Target, a SET domain-containing protein or one domain of it: MDLHPPKKIKICEIKDKGRGVISTENIAQGEIIETCPLIILGEQDSQFIGEKSDTLRHYHLYQQKFNRNCIMLGYASLYNHSFEPNSDIEYENDPKAKILIFRAIKDIGVGEEITWDYNFDNNIVEFMPANQNE

Starting binder, an antibody Fv: VH: DVKLVESGGGLVKPGGSLKLSCAASGFKVRHFRMSWVRQTPEKRLEWVAIIKTRKNKKYYSDSVKGRFTISRDNAKNTLYLQMSSLKSEDTAMYYCTRGPGLFRRLRLKDYWGQGTSVTVSS VL: DIQMTQSPASLSASVGETVTITCRASGNIFFNLAWYQQKQGKSPQLLVYNAFYLEDGVPSRFSGSGSGTQYSLKINSLQPEDFGSYYCQHLGPPPLTFGGGTKLEIK

The site spans helical residues such as Gln47, Arg57 and His58, and loops bearing Tyr59, Phe83, Tyr118 and Asp121. Binder residues are marked HC (heavy chain) or LC (light chain) and numbered sequentially along each chain; unmarked residues belong to the target.

Every structure and outcome here comes from a prediction model, with no binding measured. Each variant is compared with the parent sequence, the best design up to that point.

## LC Phe31Met

Does LC Phe31Met cost any binding? Yes, predicted binding drops. The original ring, in CDR-L1, rests against Glu43, Ser46 and Gln47. With methionine the model cannot place the binder reliably, so new contacts are unknown. A flexible chain may be a poor replacement for a flat ring. The parent sequence stays.

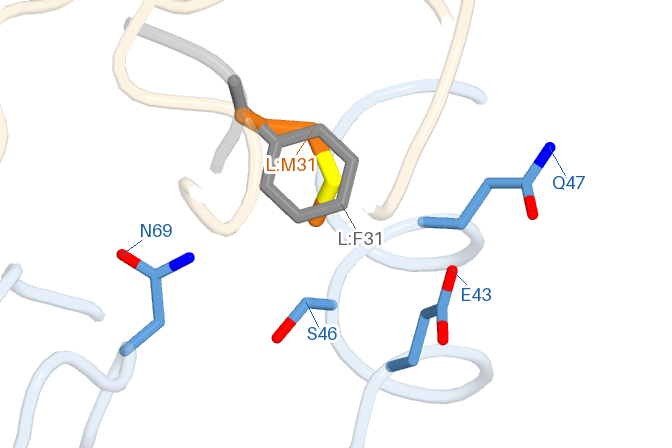
LC Phe31Met beside Glu43, Ser46 and Gln47, with the old side chain gray, the new one orange and target residues blue. Only one of the repeated predictions is pictured each time, with dashes for its possible hydrogen bonds; the description keeps to bonds found in a majority of the models.

## LC Asn28Asp

Does LC Asn28Asp strengthen the binder's hold? No, predicted binding stays roughly where it was. In CDR-L1, asparagine grazes Glu43, while aspartate only brushes Asn67 and Arg68. The binder shifts, bringing LC Phe30 against Glu43 and Tyr62, without evident benefit. The substitution is dropped.

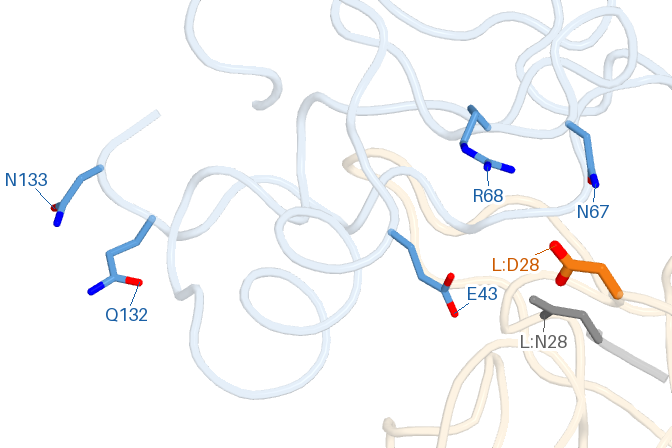
LC Asn28Asp with Glu43, Asn67 and Arg68.

## LC Phe31Leu

Is binding worse or better with LC Phe31Leu? Worse, the model predicts. The ring that meets Glu43, Ser46 and Gln47 is removed, and again no dependable arrangement emerges. Leucine and methionine are both hydrophobic, so greasiness alone seems insufficient here. Phenylalanine stays.

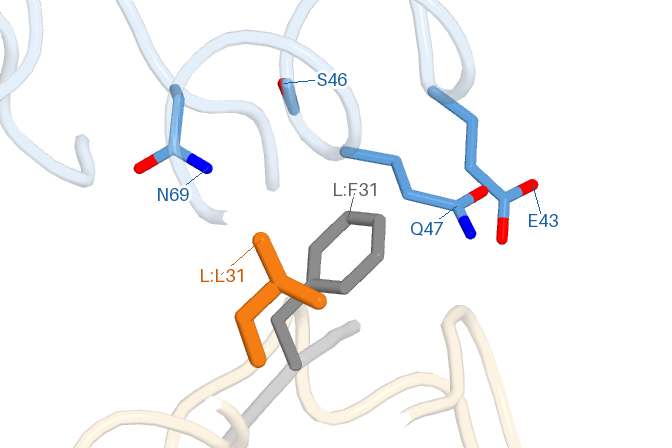
LC Phe31Leu with Glu43, Ser46 and Gln47.

## LC Gly27Ser and LC Phe52Ile

Are LC Gly27Ser and LC Phe52Ile together favourable or unfavourable? Strongly unfavourable for predicted binding. LC Gly27, in CDR-L1, has no lasting target contact, whereas LC Phe52, in CDR-L2, lies across Gln47, Gly50 and Glu51. The variant cannot be placed with confidence. Losing a ring that covers the helix at its glycine is a plausible cause, but serine could also disturb its own loop. Neither is kept.

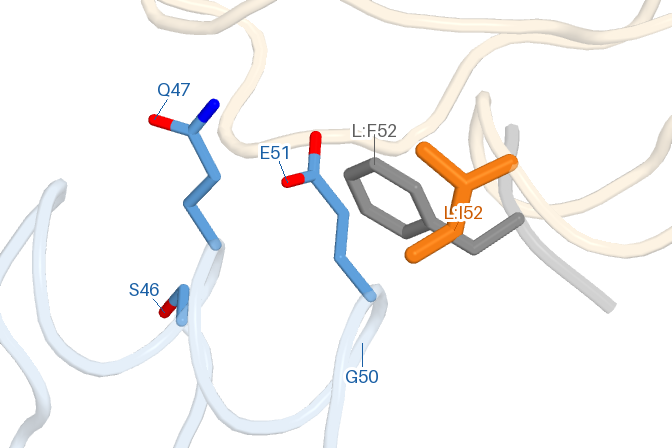
LC Phe52Ile with Gln47, Gly50 and Glu51.

## HC Arg104Leu

Does HC Arg104Leu cost any binding? No, predicted binding improves. The CDR-H3 arginine presses against Arg57 and His58, putting its positive charge close to that of Arg57. Leucine touches the same residues without a charge, so relief of repulsion probably explains the gain. This becomes the parent sequence.

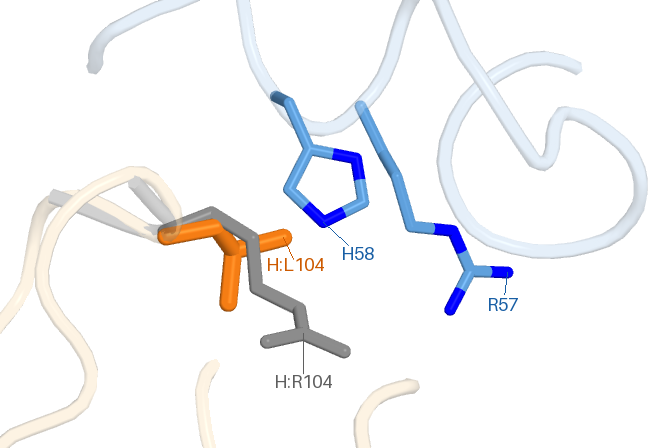
HC Arg104Leu with Arg57 and His58.

## LC Phe31Tyr

Does LC Phe31Tyr strengthen the binder's hold? No, modelled binding gets weaker. Tyrosine still meets Ser46 and Gln47 but loses Glu43. Farther away, HC Arg33 loses a salt bridge to Asp121, HC Leu104 leaves His58, and HC Leu108 leaves Phe83. The ring seems to preserve the local fit, though why a hydroxyl has such distant effects is unclear. The substitution is dropped.

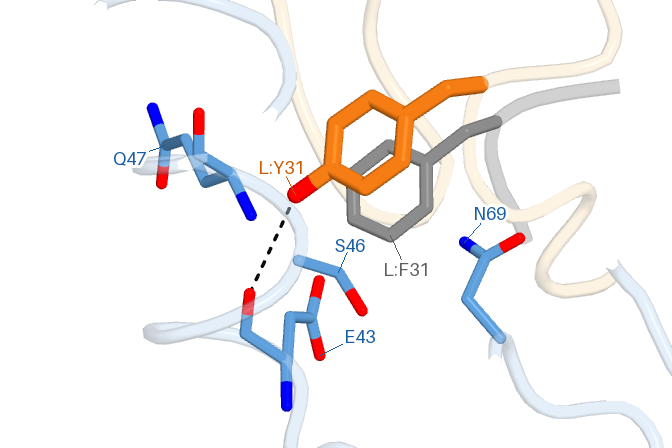
LC Phe31Tyr with Glu43, Ser46 and Gln47.

## LC Pro93Ile

Is binding worse or better with LC Pro93Ile? Neither; the prediction is essentially unchanged. This CDR-L3 position trades contact with Phe127 for contact with Gln64. At Asp121, HC Arg33 gains packing while HC Arg54 loses a backbone hydrogen bond. These exchanges may cancel, and proline stays.

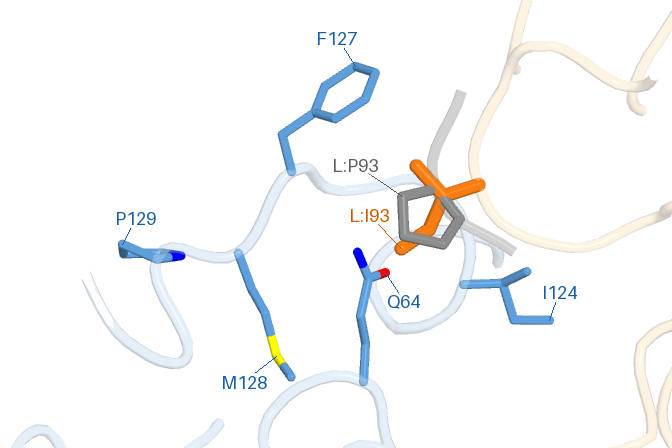
LC Pro93Ile with Gln64 and Phe127.

## HC Leu104Phe and LC Tyr53Phe

Are HC Leu104Phe and LC Tyr53Phe together favourable or unfavourable? Favourable for predicted binding. Where leucine touches Arg57 and His58, HC Phe104 settles among Tyr59, His60, Leu61, Met72, Ser77, Trp116 and Tyr118, and makes a backbone hydrogen bond to His58. This largely aromatic, hydrophobic pocket should suit a phenyl ring.

The loop's contacts rearrange: HC Phe103 gives up Leu61 and Trp116, HC Leu102 takes over Arg57 and His58, and HC Leu108 leaves Phe83. HC Arg33 also gains packing against Asp121. In CDR-L2, LC Phe53 keeps Arg57 but loses Gly50 and the tyrosine's hydrogen bond to His60.

Better filling of the pocket is a plausible explanation, although neither substitution is tested alone. Both enter the parent sequence.

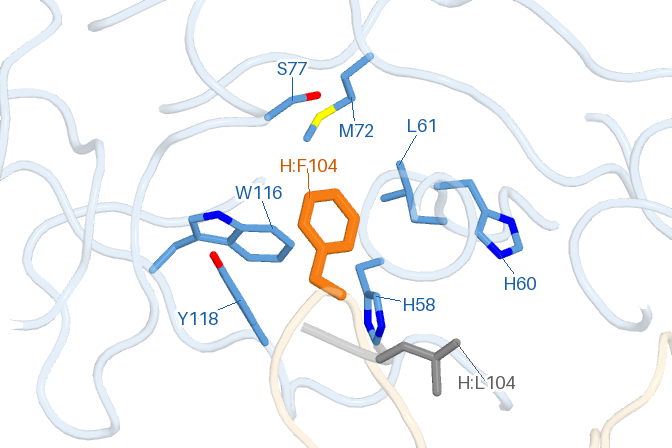
HC Leu104Phe with His60, Leu61, Met72, Trp116 and Tyr118.

## HC Arg30Pro, HC Phe32Tyr and HC Phe103Gln

Do HC Arg30Pro, HC Phe32Tyr and HC Phe103Gln cost any binding? No, together they bring a predicted gain. In CDR-H1, proline gives up the arginine's salt bridge to Glu84 and makes no persistent contact, while tyrosine keeps the ring against Phe83. In CDR-H3, glutamine lies against Tyr118, as phenylalanine does in the parent sequence.

HC Leu108 gains contact with Asn119, but hydrogen bonds disappear between HC His31 and Glu84 and between HC Phe104 and His58. These contacts do not readily explain the improvement. Proline may stiffen its loop, and HC position 103 may no longer need a ring, but no substitution can be credited individually. All three carry forward.

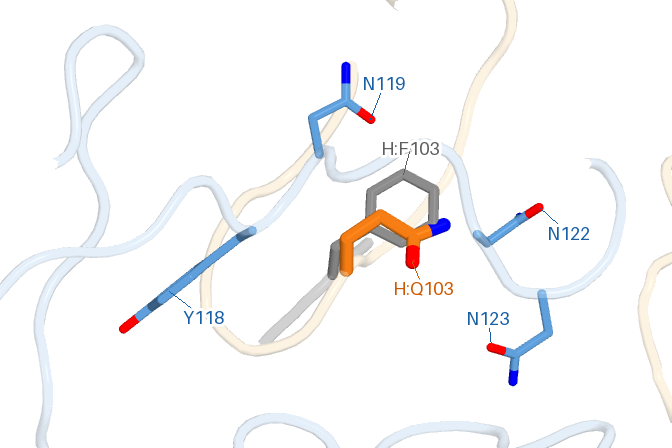
HC Phe103Gln with Tyr118 and Asn119.

## HC Leu106Met

Does HC Leu106Met strengthen the binder's hold? No, it is expected to weaken it. The CDR-H3 leucine sits against His81, Tyr118 and Asn119. Methionine keeps these and reaches Phe83, but the binder shifts and HC Phe104 loses His60. The longer chain may unsettle the neighbouring pocket, so an added contact need not help. Leucine stays.

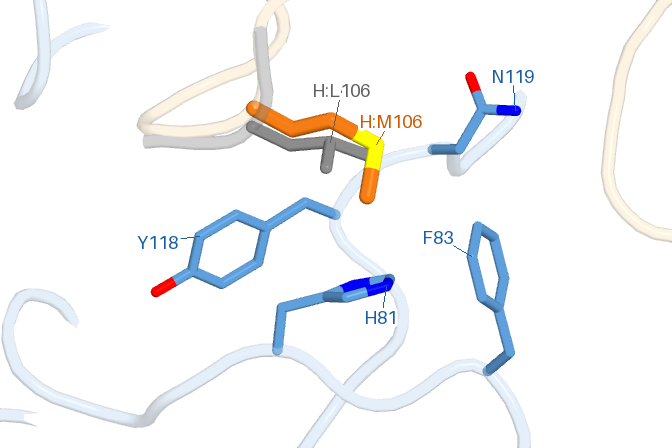
HC Leu106Met with His81, Phe83, Tyr118 and Asn119.

## LC Pro93Ile

Is binding worse or better with LC Pro93Ile in the current parent sequence? Neither; predicted binding holds. Proline now has no consistent target contact, while isoleucine reaches Gln64 and Met128. That extra packing apparently adds little, and it is not kept.

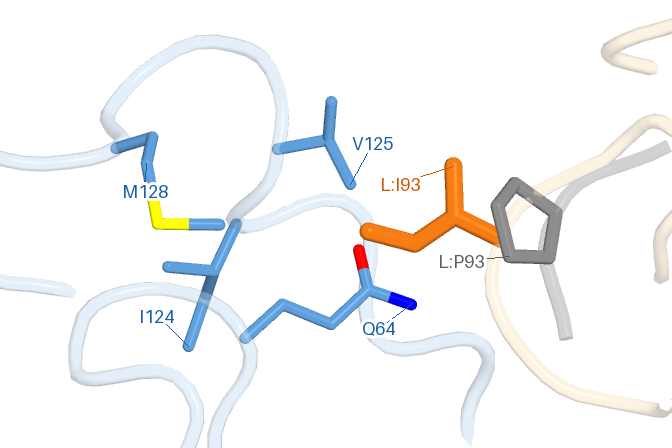
LC Pro93Ile with Gln64 and Met128.

## LC Asn32Asp

Is LC Asn32Asp favourable or unfavourable? Neither; it looks neutral in the model. Neither side chain at this CDR-L1 position stays in touch with the target, so the new negative charge has no obvious partner. Asparagine stays.

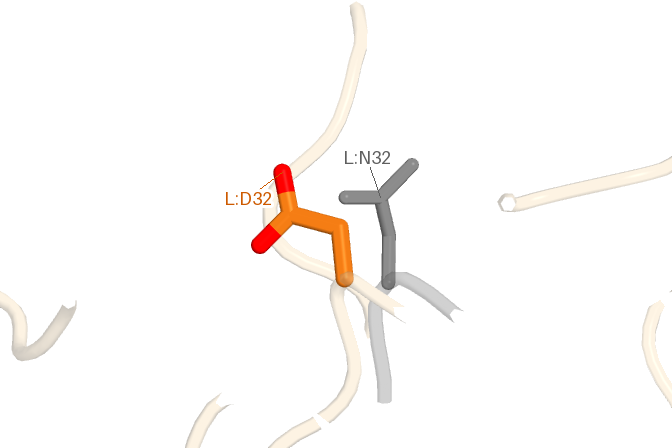
LC Asn32Asp, with no target residue near enough to draw.

## LC Phe31Tyr and LC Asn32Asp

Do LC Phe31Tyr and LC Asn32Asp together cost any binding? No, predicted binding holds. Phenylalanine meets Ser46 and Gln47, tyrosine keeps only Gln47, and LC position 32 remains out of contact. Tyrosine's earlier penalty does not recur, but the parent sequence has also changed, so aspartate cannot be credited with a rescue. Neither is kept.

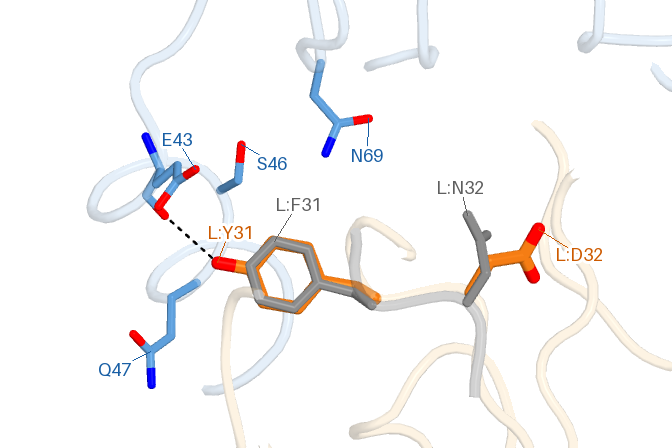
LC Phe31Tyr and LC Asn32Asp with Ser46 and Gln47.

## LC Ala51Val

Does LC Ala51Val strengthen the binder's hold? No, computed binding stays about level. Although flanking a contact residue in CDR-L2, neither alanine nor valine engages the target steadily, so the added bulk probably goes unused. Alanine stays.

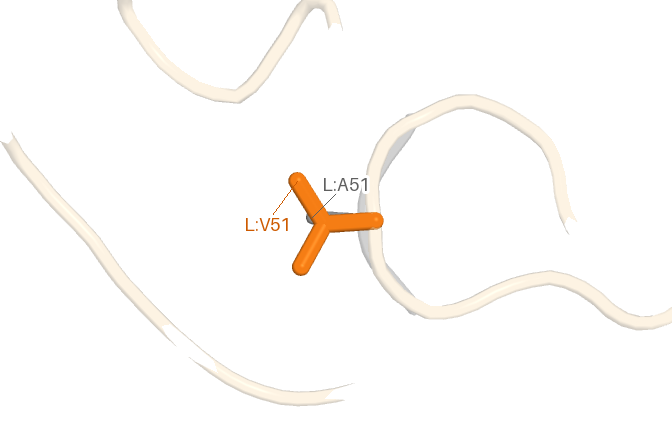
LC Ala51Val, with no target residue near enough to draw.

## What the predictions favour

The best design overall carries HC Arg30Pro, HC Phe32Tyr, HC Phe103Gln, HC Arg104Phe and LC Tyr53Phe. It is predicted to bind far better than the start, with a confidently modelled interface.

Final sequence: VH: DVKLVESGGGLVKPGGSLKLSCAASGFKVPHYRMSWVRQTPEKRLEWVAIIKTRKNKKYYSDSVKGRFTISRDNAKNTLYLQMSSLKSEDTAMYYCTRGPGLQFRLRLKDYWGQGTSVTVSS VL: DIQMTQSPASLSASVGETVTITCRASGNIFFNLAWYQQKQGKSPQLLVYNAFFLEDGVPSRFSGSGSGTQYSLKINSLQPEDFGSYYCQHLGPPPLTFGGGTKLEIK

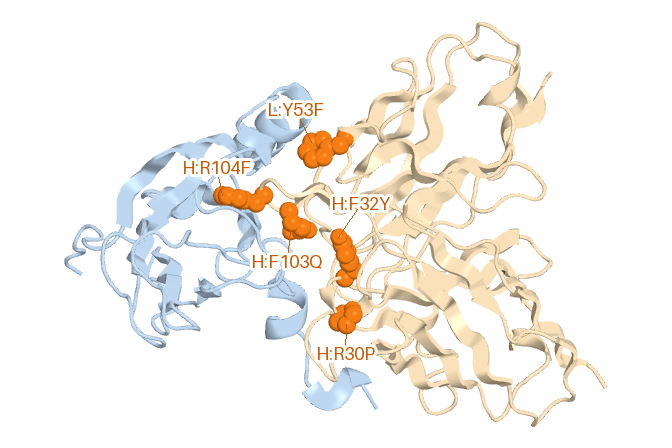
The final complex, with the target pale blue, the binder pale orange and substituted side chains as orange spheres.

The predictions favour an uncharged, hydrophobic side chain at HC position 104, in the best design a phenylalanine among Tyr59, Leu61, Trp116 and Tyr118. Beside it, they prefer leucine to methionine at HC position 106. On the helical face, they favour phenylalanine at LC position 31 and, less certainly, at LC position 52.

Other contacts persist without being tested separately. HC Arg105 hydrogen bonds to Tyr118 and the backbone of Ser77 and Tyr79. HC Arg33 and HC Thr53 provide polar partners for Asp121, with the arginine also bonding to Asn119. HC His31 and HC Tyr32 set rings against Phe83, and LC Phe53 rests on Arg57.

The predictions argue against placing positive charge beside Arg57, exchanging the ring at LC position 31 for methionine or leucine, or chasing extra contacts that disturb the central pocket.